The target is coenzyme PQQ synthesis protein D from an unclassified Chloroflexota bacterium.

Target sequence: MQLSDTPRRAHSVVSRLLDGEAVLVHPAQGKVRVLNSVGARIWELVDGQRSIEEIARLIAQEYEVGLSQAEADALAFCLDLSGRGLLD

Starting nanobody binder, numbered sequentially along the chain: QVQLVESGGGLVRTGGSLRLSCAASGSIDSASDTKWYRQAPGLQREWIATIVGFFATDYASSVEGRFTGSRENEETVYLYLNNLEPEDTAVYYCEVSQWGSSKSYWGQGTQVTVSS

Co-folded model of the target and the binder:
């Protein structure tokens, strides 16, 4: 998975926004994933039309964190989402 | 090279709350997951939560809504245990695994005891 990739939320994932956080239900498992406000924002931006690099730039700007850290975090987050079947 | 210390366990009455912590000493040079397990006497160790980086926590359905995980920084995570019941009595362990590595590190555990 690379900064140039344009990941998309899996159509099968059920998610709900609650007070700025997102609750994702794994369709095939007895697990619940809760994303904090930053994670929920990244999840919203993962729509198949934005690169991970662009998502990281937006996160760095919106949350006033360093770009290198935002890139590392966005890559790691998307890689984990992919490994869990949460991205198409 | 990484050592983990759990703390925050203790005795609490039914309905009470505790905050457990898992603190790493040493350098973590990549993204990591911190997993929480518990083991009650005579039972198998049970996975209960995984703090995934800075943005996500996975919960077993048995604890969702009562337990909350959070990450303070790269070295320290918390697990807030709320509305505790006697069946939550167990030794709670954390495990840290670095992404892209087969190595994982375990703490020695912290005892949580819930009295009626």
């Amino acid at each position: 998975m690379q900064l140039s990739d344009t990941p998309r939320r899996a159509h099968s994932v059920v998610s709900r926004l609650l007070d700025g956080e997102a609750v994702l239900v794994h369709p095939a498992q007895g697990k619940v994933r809760v994303l904090n406000s930053v994670g929920a924002r990244i999840w919203e931006l993962v729509d198949g039309q934005r690169s991970i690099e662009e998502i990281a730039r937006l996160i760095a700007q919106e949350y006033e964190v360093g770009l290198s850290q935002a890139e590392a975090d966005a890559l790691a987050f998307c890689l984990d989402l992919s490994g869990r079947g949460l991205l198409d | 090279q990484v050592q983990l210390v759990e703390s925050g366990g203790g005795l609490v009455r039914t309905g009470g709350s505790l905050r457990l912590s898992c603190a790493a000493s040493g350098s973590i040079d990549s993204a990591s997951d911190t997993k929480w397990y518990r083991q009650a006497p005579g039972l198998q160790r049970e996975w209960i939560a995984t703090i995934v980086g800075f943005f996500a926590t996975d919960y077993a359905s048995s604890v969702e809504g009562r337990f909350t995980g959070s990450r303070e920084n790269e070295e320290t995570v918390y697990l807030y245990l709320n509305n505790l019941e006697p069946e939550d009595t167990a030794v709670y362990y954390c495990e840290v695994s670095q992404w892209g590595s087969s190595k994982s590190y375990w703490g020695q555990g912290t005892q949580v005891t819930v009295s009626s």

Every structure and binding outcome here is a computer prediction rather than a measurement.

## F54L, A56V and T57A

In the binder's CDR2 loop, Phe54 and Thr57 make backbone hydrogen bonds with target Asn36 and Val34, respectively, while Ala56 rests on target Arg33. Is predicted binding lower or higher after F54L, A56V and T57A?

Much lower. The binder can no longer be placed reliably on the target, and any of the three swaps could be responsible.

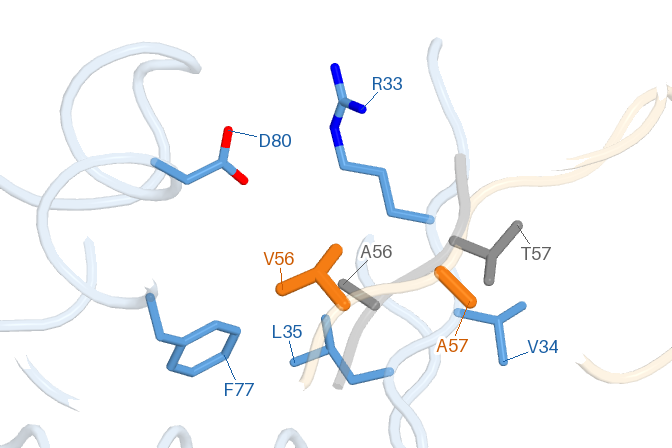
A56V and T57A near target Arg33, Val34 and Leu35, with old side chains gray, new ones orange and target residues blue. In every panel, a dashed line is a polar contact in that particular model; the text follows the consensus of the predictions, so the two can differ.

## V52L and T57Y

Binder Val52 lies against target Asp80, and Thr57 pairs with the backbone of target Val34. What is the computed outcome of enlarging both with V52L and T57Y?

A large reduction in binding. No dependable complex emerges; crowding at either position is a possible cause.

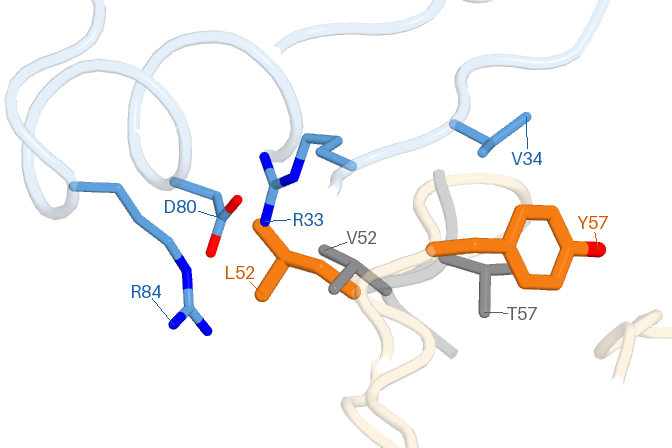
V52L and T57Y, laid onto the earlier design's pose, with target Arg33, Val34, Asp80 and Arg84.

## V52P, F54I and W99F

Binder Val52 touches target Asp80, Phe54 hydrogen-bonds to target Asn36, and Trp99 in CDR3 has no lasting contact. Are V52P, F54I and W99F expected to make the binder stickier?

No, likely less sticky, and its placement becomes uncertain. Proline may distort the CDR2 backbone, but this design cannot separate the swaps.

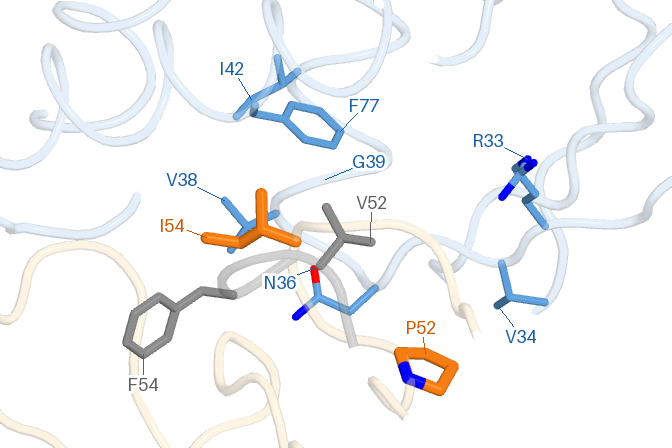
F54I and V52P with target Arg33, Val34, Asn36 and Phe77.

## F55L

Binder Phe55 shares a backbone hydrogen bond with target Asn36 and nestles among that residue, Val38, Gly39, Ile42, Asp73 and Phe77. Would the F55L variant be predicted to bind less well than the parent sequence?

Yes, less well, with no trustworthy docked arrangement. Leucine is hydrophobic too, so its shorter, branched shape may simply fit this largely nonpolar pocket poorly.

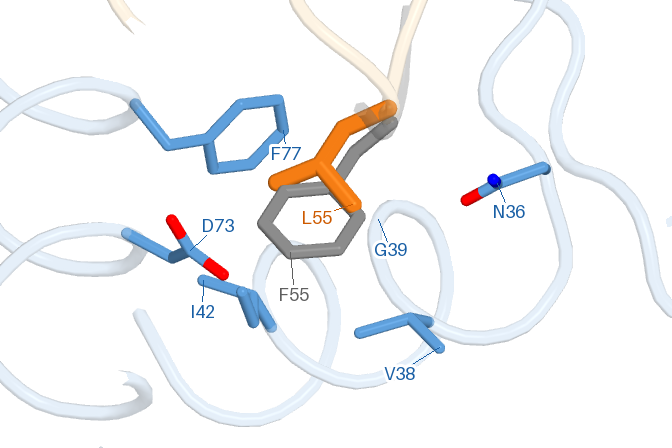
F55L among target Asn36, Val38, Gly39, Ile42, Asp73 and Phe77.

## A56R, T57D and Y59I

Binder Ala56 meets target Arg33, while binder Thr57 and Tyr59 pair with the same strand at Val34 and Val32. Tyr59 also leans on target Val34. Is modelled binding lower or higher after A56R, T57D and Y59I?

Far lower, leaving no reliable contacts to inspect. An arginine beside target Arg33 could be repelled, and aspartate is a poor strand former, though neither explanation is tested alone.

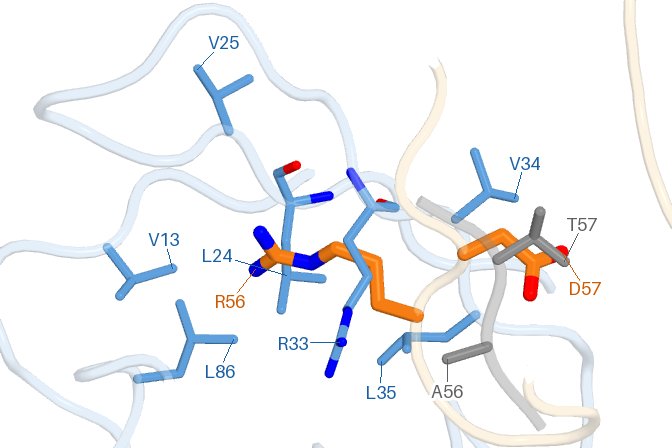
A56R and T57D, laid onto the earlier design's pose, near target Arg33, Val34 and Leu35.

## F55W and T57Q

Binder Phe55 occupies the pocket beside target Val38 and Phe77, and Thr57 bonds to the backbone of target Val34. What outcome is predicted for F55W and T57Q?

A steep drop in binding. The complex is poorly defined. Tryptophan may overfill the pocket, glutamine may suit the strand less well, or both.

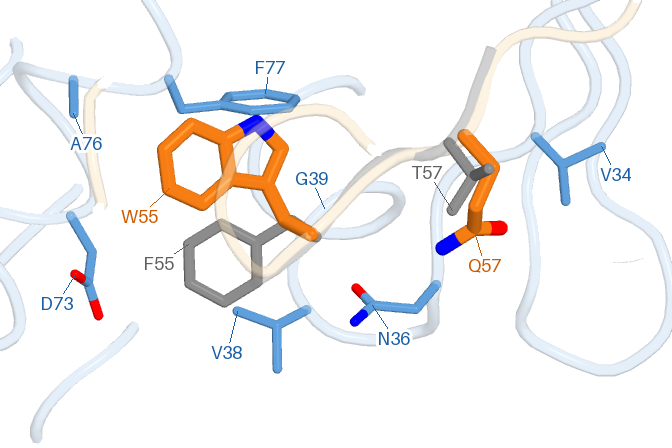
F55W and T57Q with target Val34, Asn36, Val38 and Phe77.

## W99Y

Binder Trp99 has no consistent partner on the target. Is W99Y, which gives it a smaller, more polar ring, likely to make the binder stickier?

Yes, it is predicted to be stickier, and this design becomes the parent sequence. Tyr99 has no consistent partner either, so the contacts do not explain the gain.

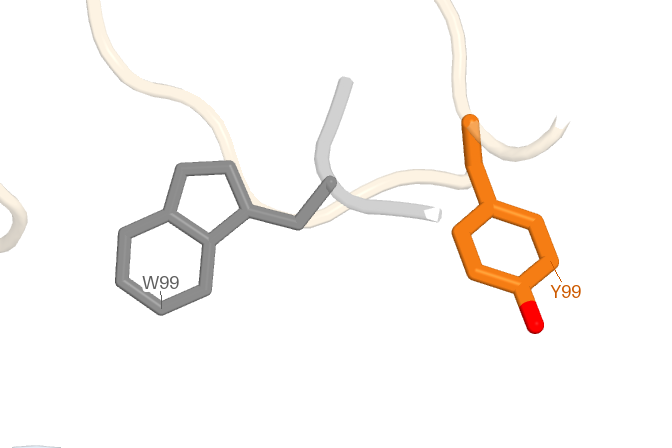
W99Y, with the old binder laid onto the new pose and no target residue near enough to draw.

## V52Q

In the new parent sequence, binder Val52 only grazes target Arg33, Asp80 and Arg84. Would the V52Q variant be expected to bind less well?

Yes, far less well, and no convincing complex forms. Charged neighbors might seem to invite a polar side chain, but compact valine may fit the space or support the loop better than glutamine.

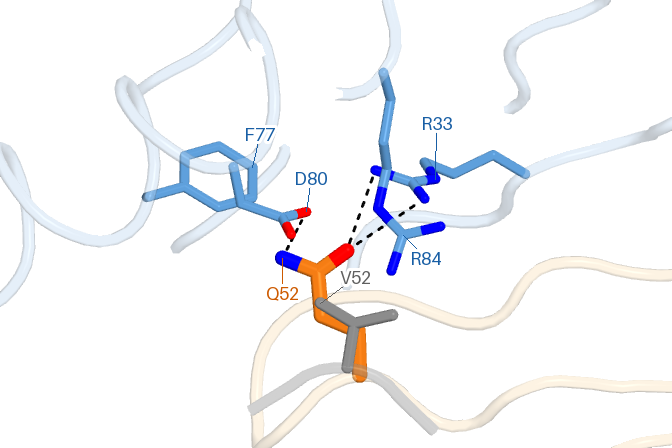
V52Q with target Arg33, Phe77, Asp80 and Arg84.

## F55M and T57V

Binder Phe55 now touches target Asn36, Val38, Asp73 and Phe77, while Thr57 pairs with target Val34. Is computed binding lower or higher after F55M and T57V?

Higher, and both swaps join W99Y in the parent sequence. The backbone hydrogen bonds persist, and Met55 keeps those contacts while also reaching target Gly39 and Ile42. Flexible methionine may adapt to the pocket where leucine cannot. Valine replaces threonine's hydroxyl with a methyl, plausibly suiting nonpolar target Val34. Neither swap can take the credit alone.

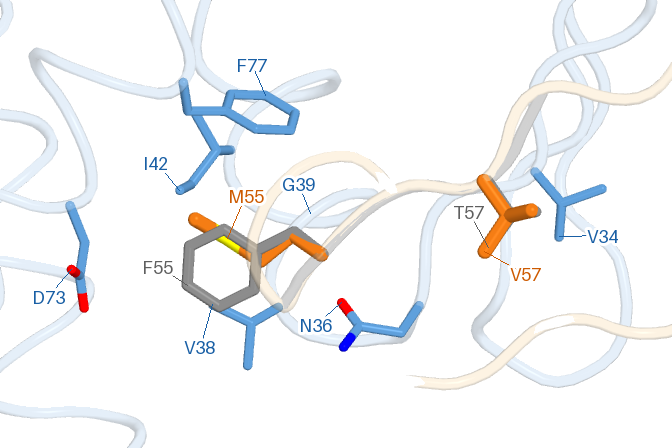
F55M and T57V with target Val34, Asn36, Gly39, Ile42 and Phe77.

## A31H

Ala31, in the binder's CDR1, makes no lasting contact with the target. What is the predicted binding outcome of A31H?

No meaningful shift, so the swap is not kept. His31 hydrogen-bonds to target Asp73 and rests against Ala76 on the same helix. The cost of stripping water from these polar groups may cancel the benefit.

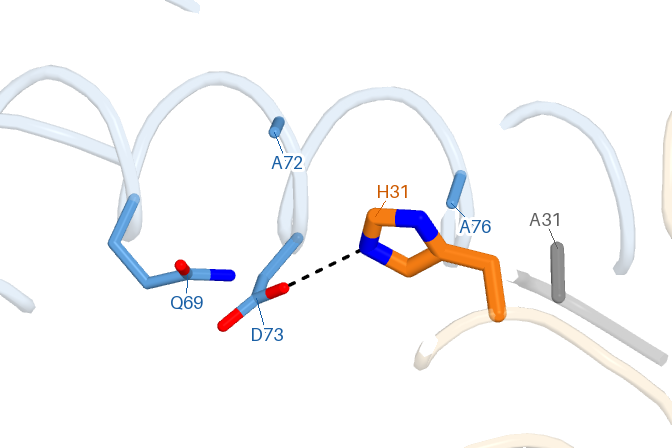
A31H with target Gln69, Ala72, Asp73 and Ala76.

## Y99L

Binder Tyr99 just brushes target Asp80. Is Y99L likely to make the binder stickier?

No, predicted binding is about unchanged, and Tyr99 stays. Leu99 has no persistent contact, which suggests that this position needs neither the ring nor its hydroxyl.

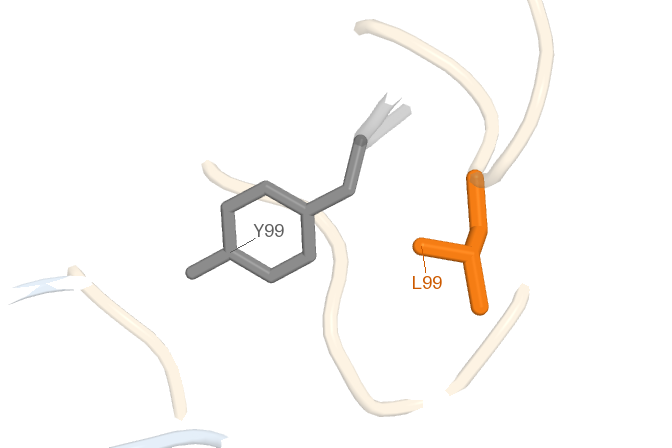
Y99L, with the old binder laid onto the new pose and no target residue within drawing range.

## V57F

Binder Val57 pairs backbone to backbone with target Val34. Would the V57F variant be modelled as binding less well than the parent sequence?

Yes, less well. The hydrogen bond survives, and binder Asp33 even loses its close approach to the like-charged target Asp80, so the contacts offer no clear cause. A ring may sit less comfortably along this strand than a small branched side chain.

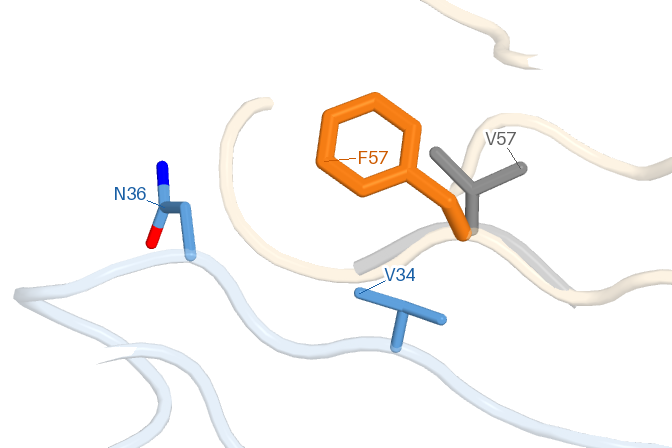
V57F beside target Val34 and Asn36.

## D33Y, M55Y and A56S

Binder Asp33 lies near target Asp80 and forms a salt bridge with target Arg84. Binder Met55 fills the pocket, and Ala56 touches target Arg33. Is predicted binding lower or higher after D33Y, M55Y and A56S?

Much lower, with no settled placement. Tyrosine cannot supply the salt bridge at 33 and may be too bulky or polar at 55, but each swap's share is unknown.

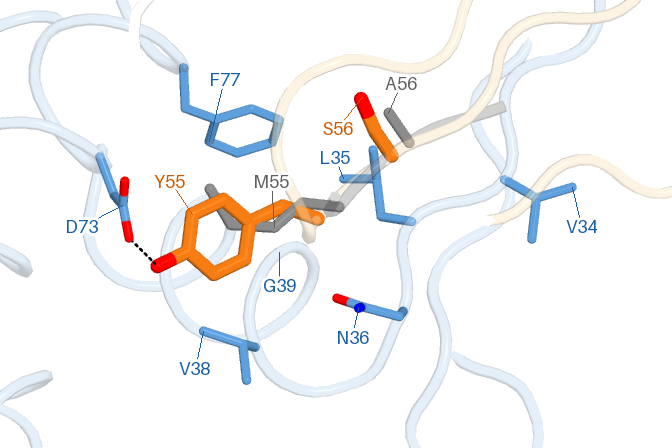
M55Y and A56S with target Val34, Asn36, Val38 and Phe77.

## Y59I and Y99N

Binder Tyr59 bonds to the backbone of target Val32 and leans on target Val34, while Tyr99 skims target Asp80. What outcome is computed for Y59I and Y99N?

Little change in binding, so the parent sequence stands. Ile59 keeps the backbone bond but loses the Val34 packing, and Asn99 finds no regular partner. Meanwhile, target Lys31 gains packing and a salt bridge from binder Asp58, plus a hydrogen bond to its backbone from binder Ser61. These gains may offset the loss.

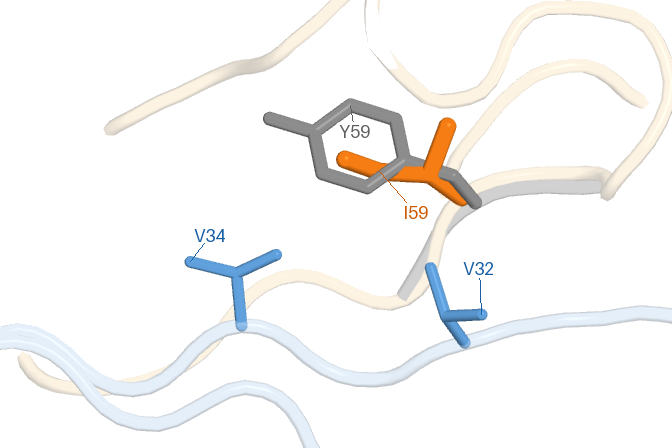
Y59I beside target Val32 and Val34.

## V57Y

Binder Val57 still hydrogen-bonds to the backbone of target Val34. Is V57Y expected to make the binder stickier?

No, likely far less sticky. Tyr57 retains that bond, so the contacts leave the drop unexplained. Together with V57F, this suggests that aromatic bulk is unwelcome here.

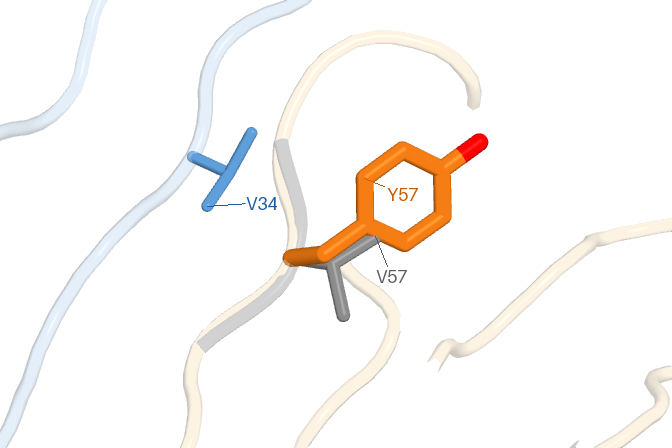
V57Y beside target Val34.

## A31H, V57I and Q98I

Binder Ala31 and Gln98 have no stable target contacts, and Val57 pairs with target Val34. Would a variant with A31H, V57I and Q98I be predicted to bind less well than the parent sequence?

No, it is predicted to bind better, and all three swaps are kept. His31 lies against target Ala72, Asp73 and Ala76 and hydrogen-bonds to Asp73. Ile57 preserves the backbone bond, while Ile98 in CDR3 makes no lasting contact. Elsewhere, binder Phe54 now meets target Asp73 and binder Tyr99 meets target Ala76, although Met55 stops packing against target Asn36.

A closer fit along the target helix may explain the gain. Since A31H alone changes little, the improvement probably depends on one or both of the other swaps, perhaps together with histidine.

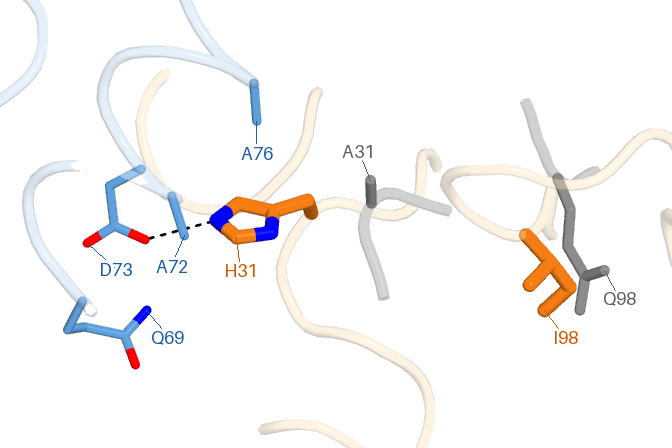
A31H and Q98I with target Gln69, Ala72, Asp73 and Ala76.

## What this target wants

The best design carries A31H, F55M, T57I, Q98I and W99Y relative to the start. It is predicted to bind far better than the starting nanobody, with a confidently modelled interface.

Final sequence: QVQLVESGGGLVRTGGSLRLSCAASGSIDSHSDTKWYRQAPGLQREWIATIVGFMAIDYASSVEGRFTGSRENEETVYLYLNNLEPEDTAVYYCEVSIYGSSKSYWGQGTQVTVSS

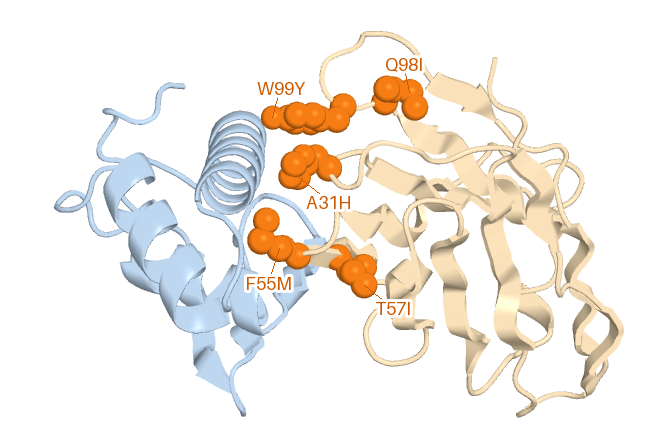
The whole final complex, with the target pale blue, the binder pale orange and side chains that differ from the start as orange spheres.

The predictions favor a CDR2 whose backbone pairs with the target, joining binder positions 55, 57 and 59 to target Asn36, Val34 and Val32. At 55, they favor a hydrophobic side chain that reaches into the pocket by target Val38, Ile42 and Phe77, as methionine or phenylalanine does. At 57, the better designs carry valine or isoleucine, whose branching near the backbone suits a strand. Compact Val52 is worth retaining.

Around this core, the best model keeps binder Phe54 and Ala56, and pairs binder Asp33 and Asp58 with target Arg84 and Arg33, though none of these is tested alone. Binder His31 adds helix contacts without a clear benefit by itself. Position 99 fares better with tyrosine than tryptophan and appears tolerant of smaller residues.

The predictions argue most directly against glutamine at 52, leucine at 55, and phenylalanine or tyrosine at 57. Larger rings at 55 and charges at 56 or 57 also look risky, although that evidence comes only from combined swaps.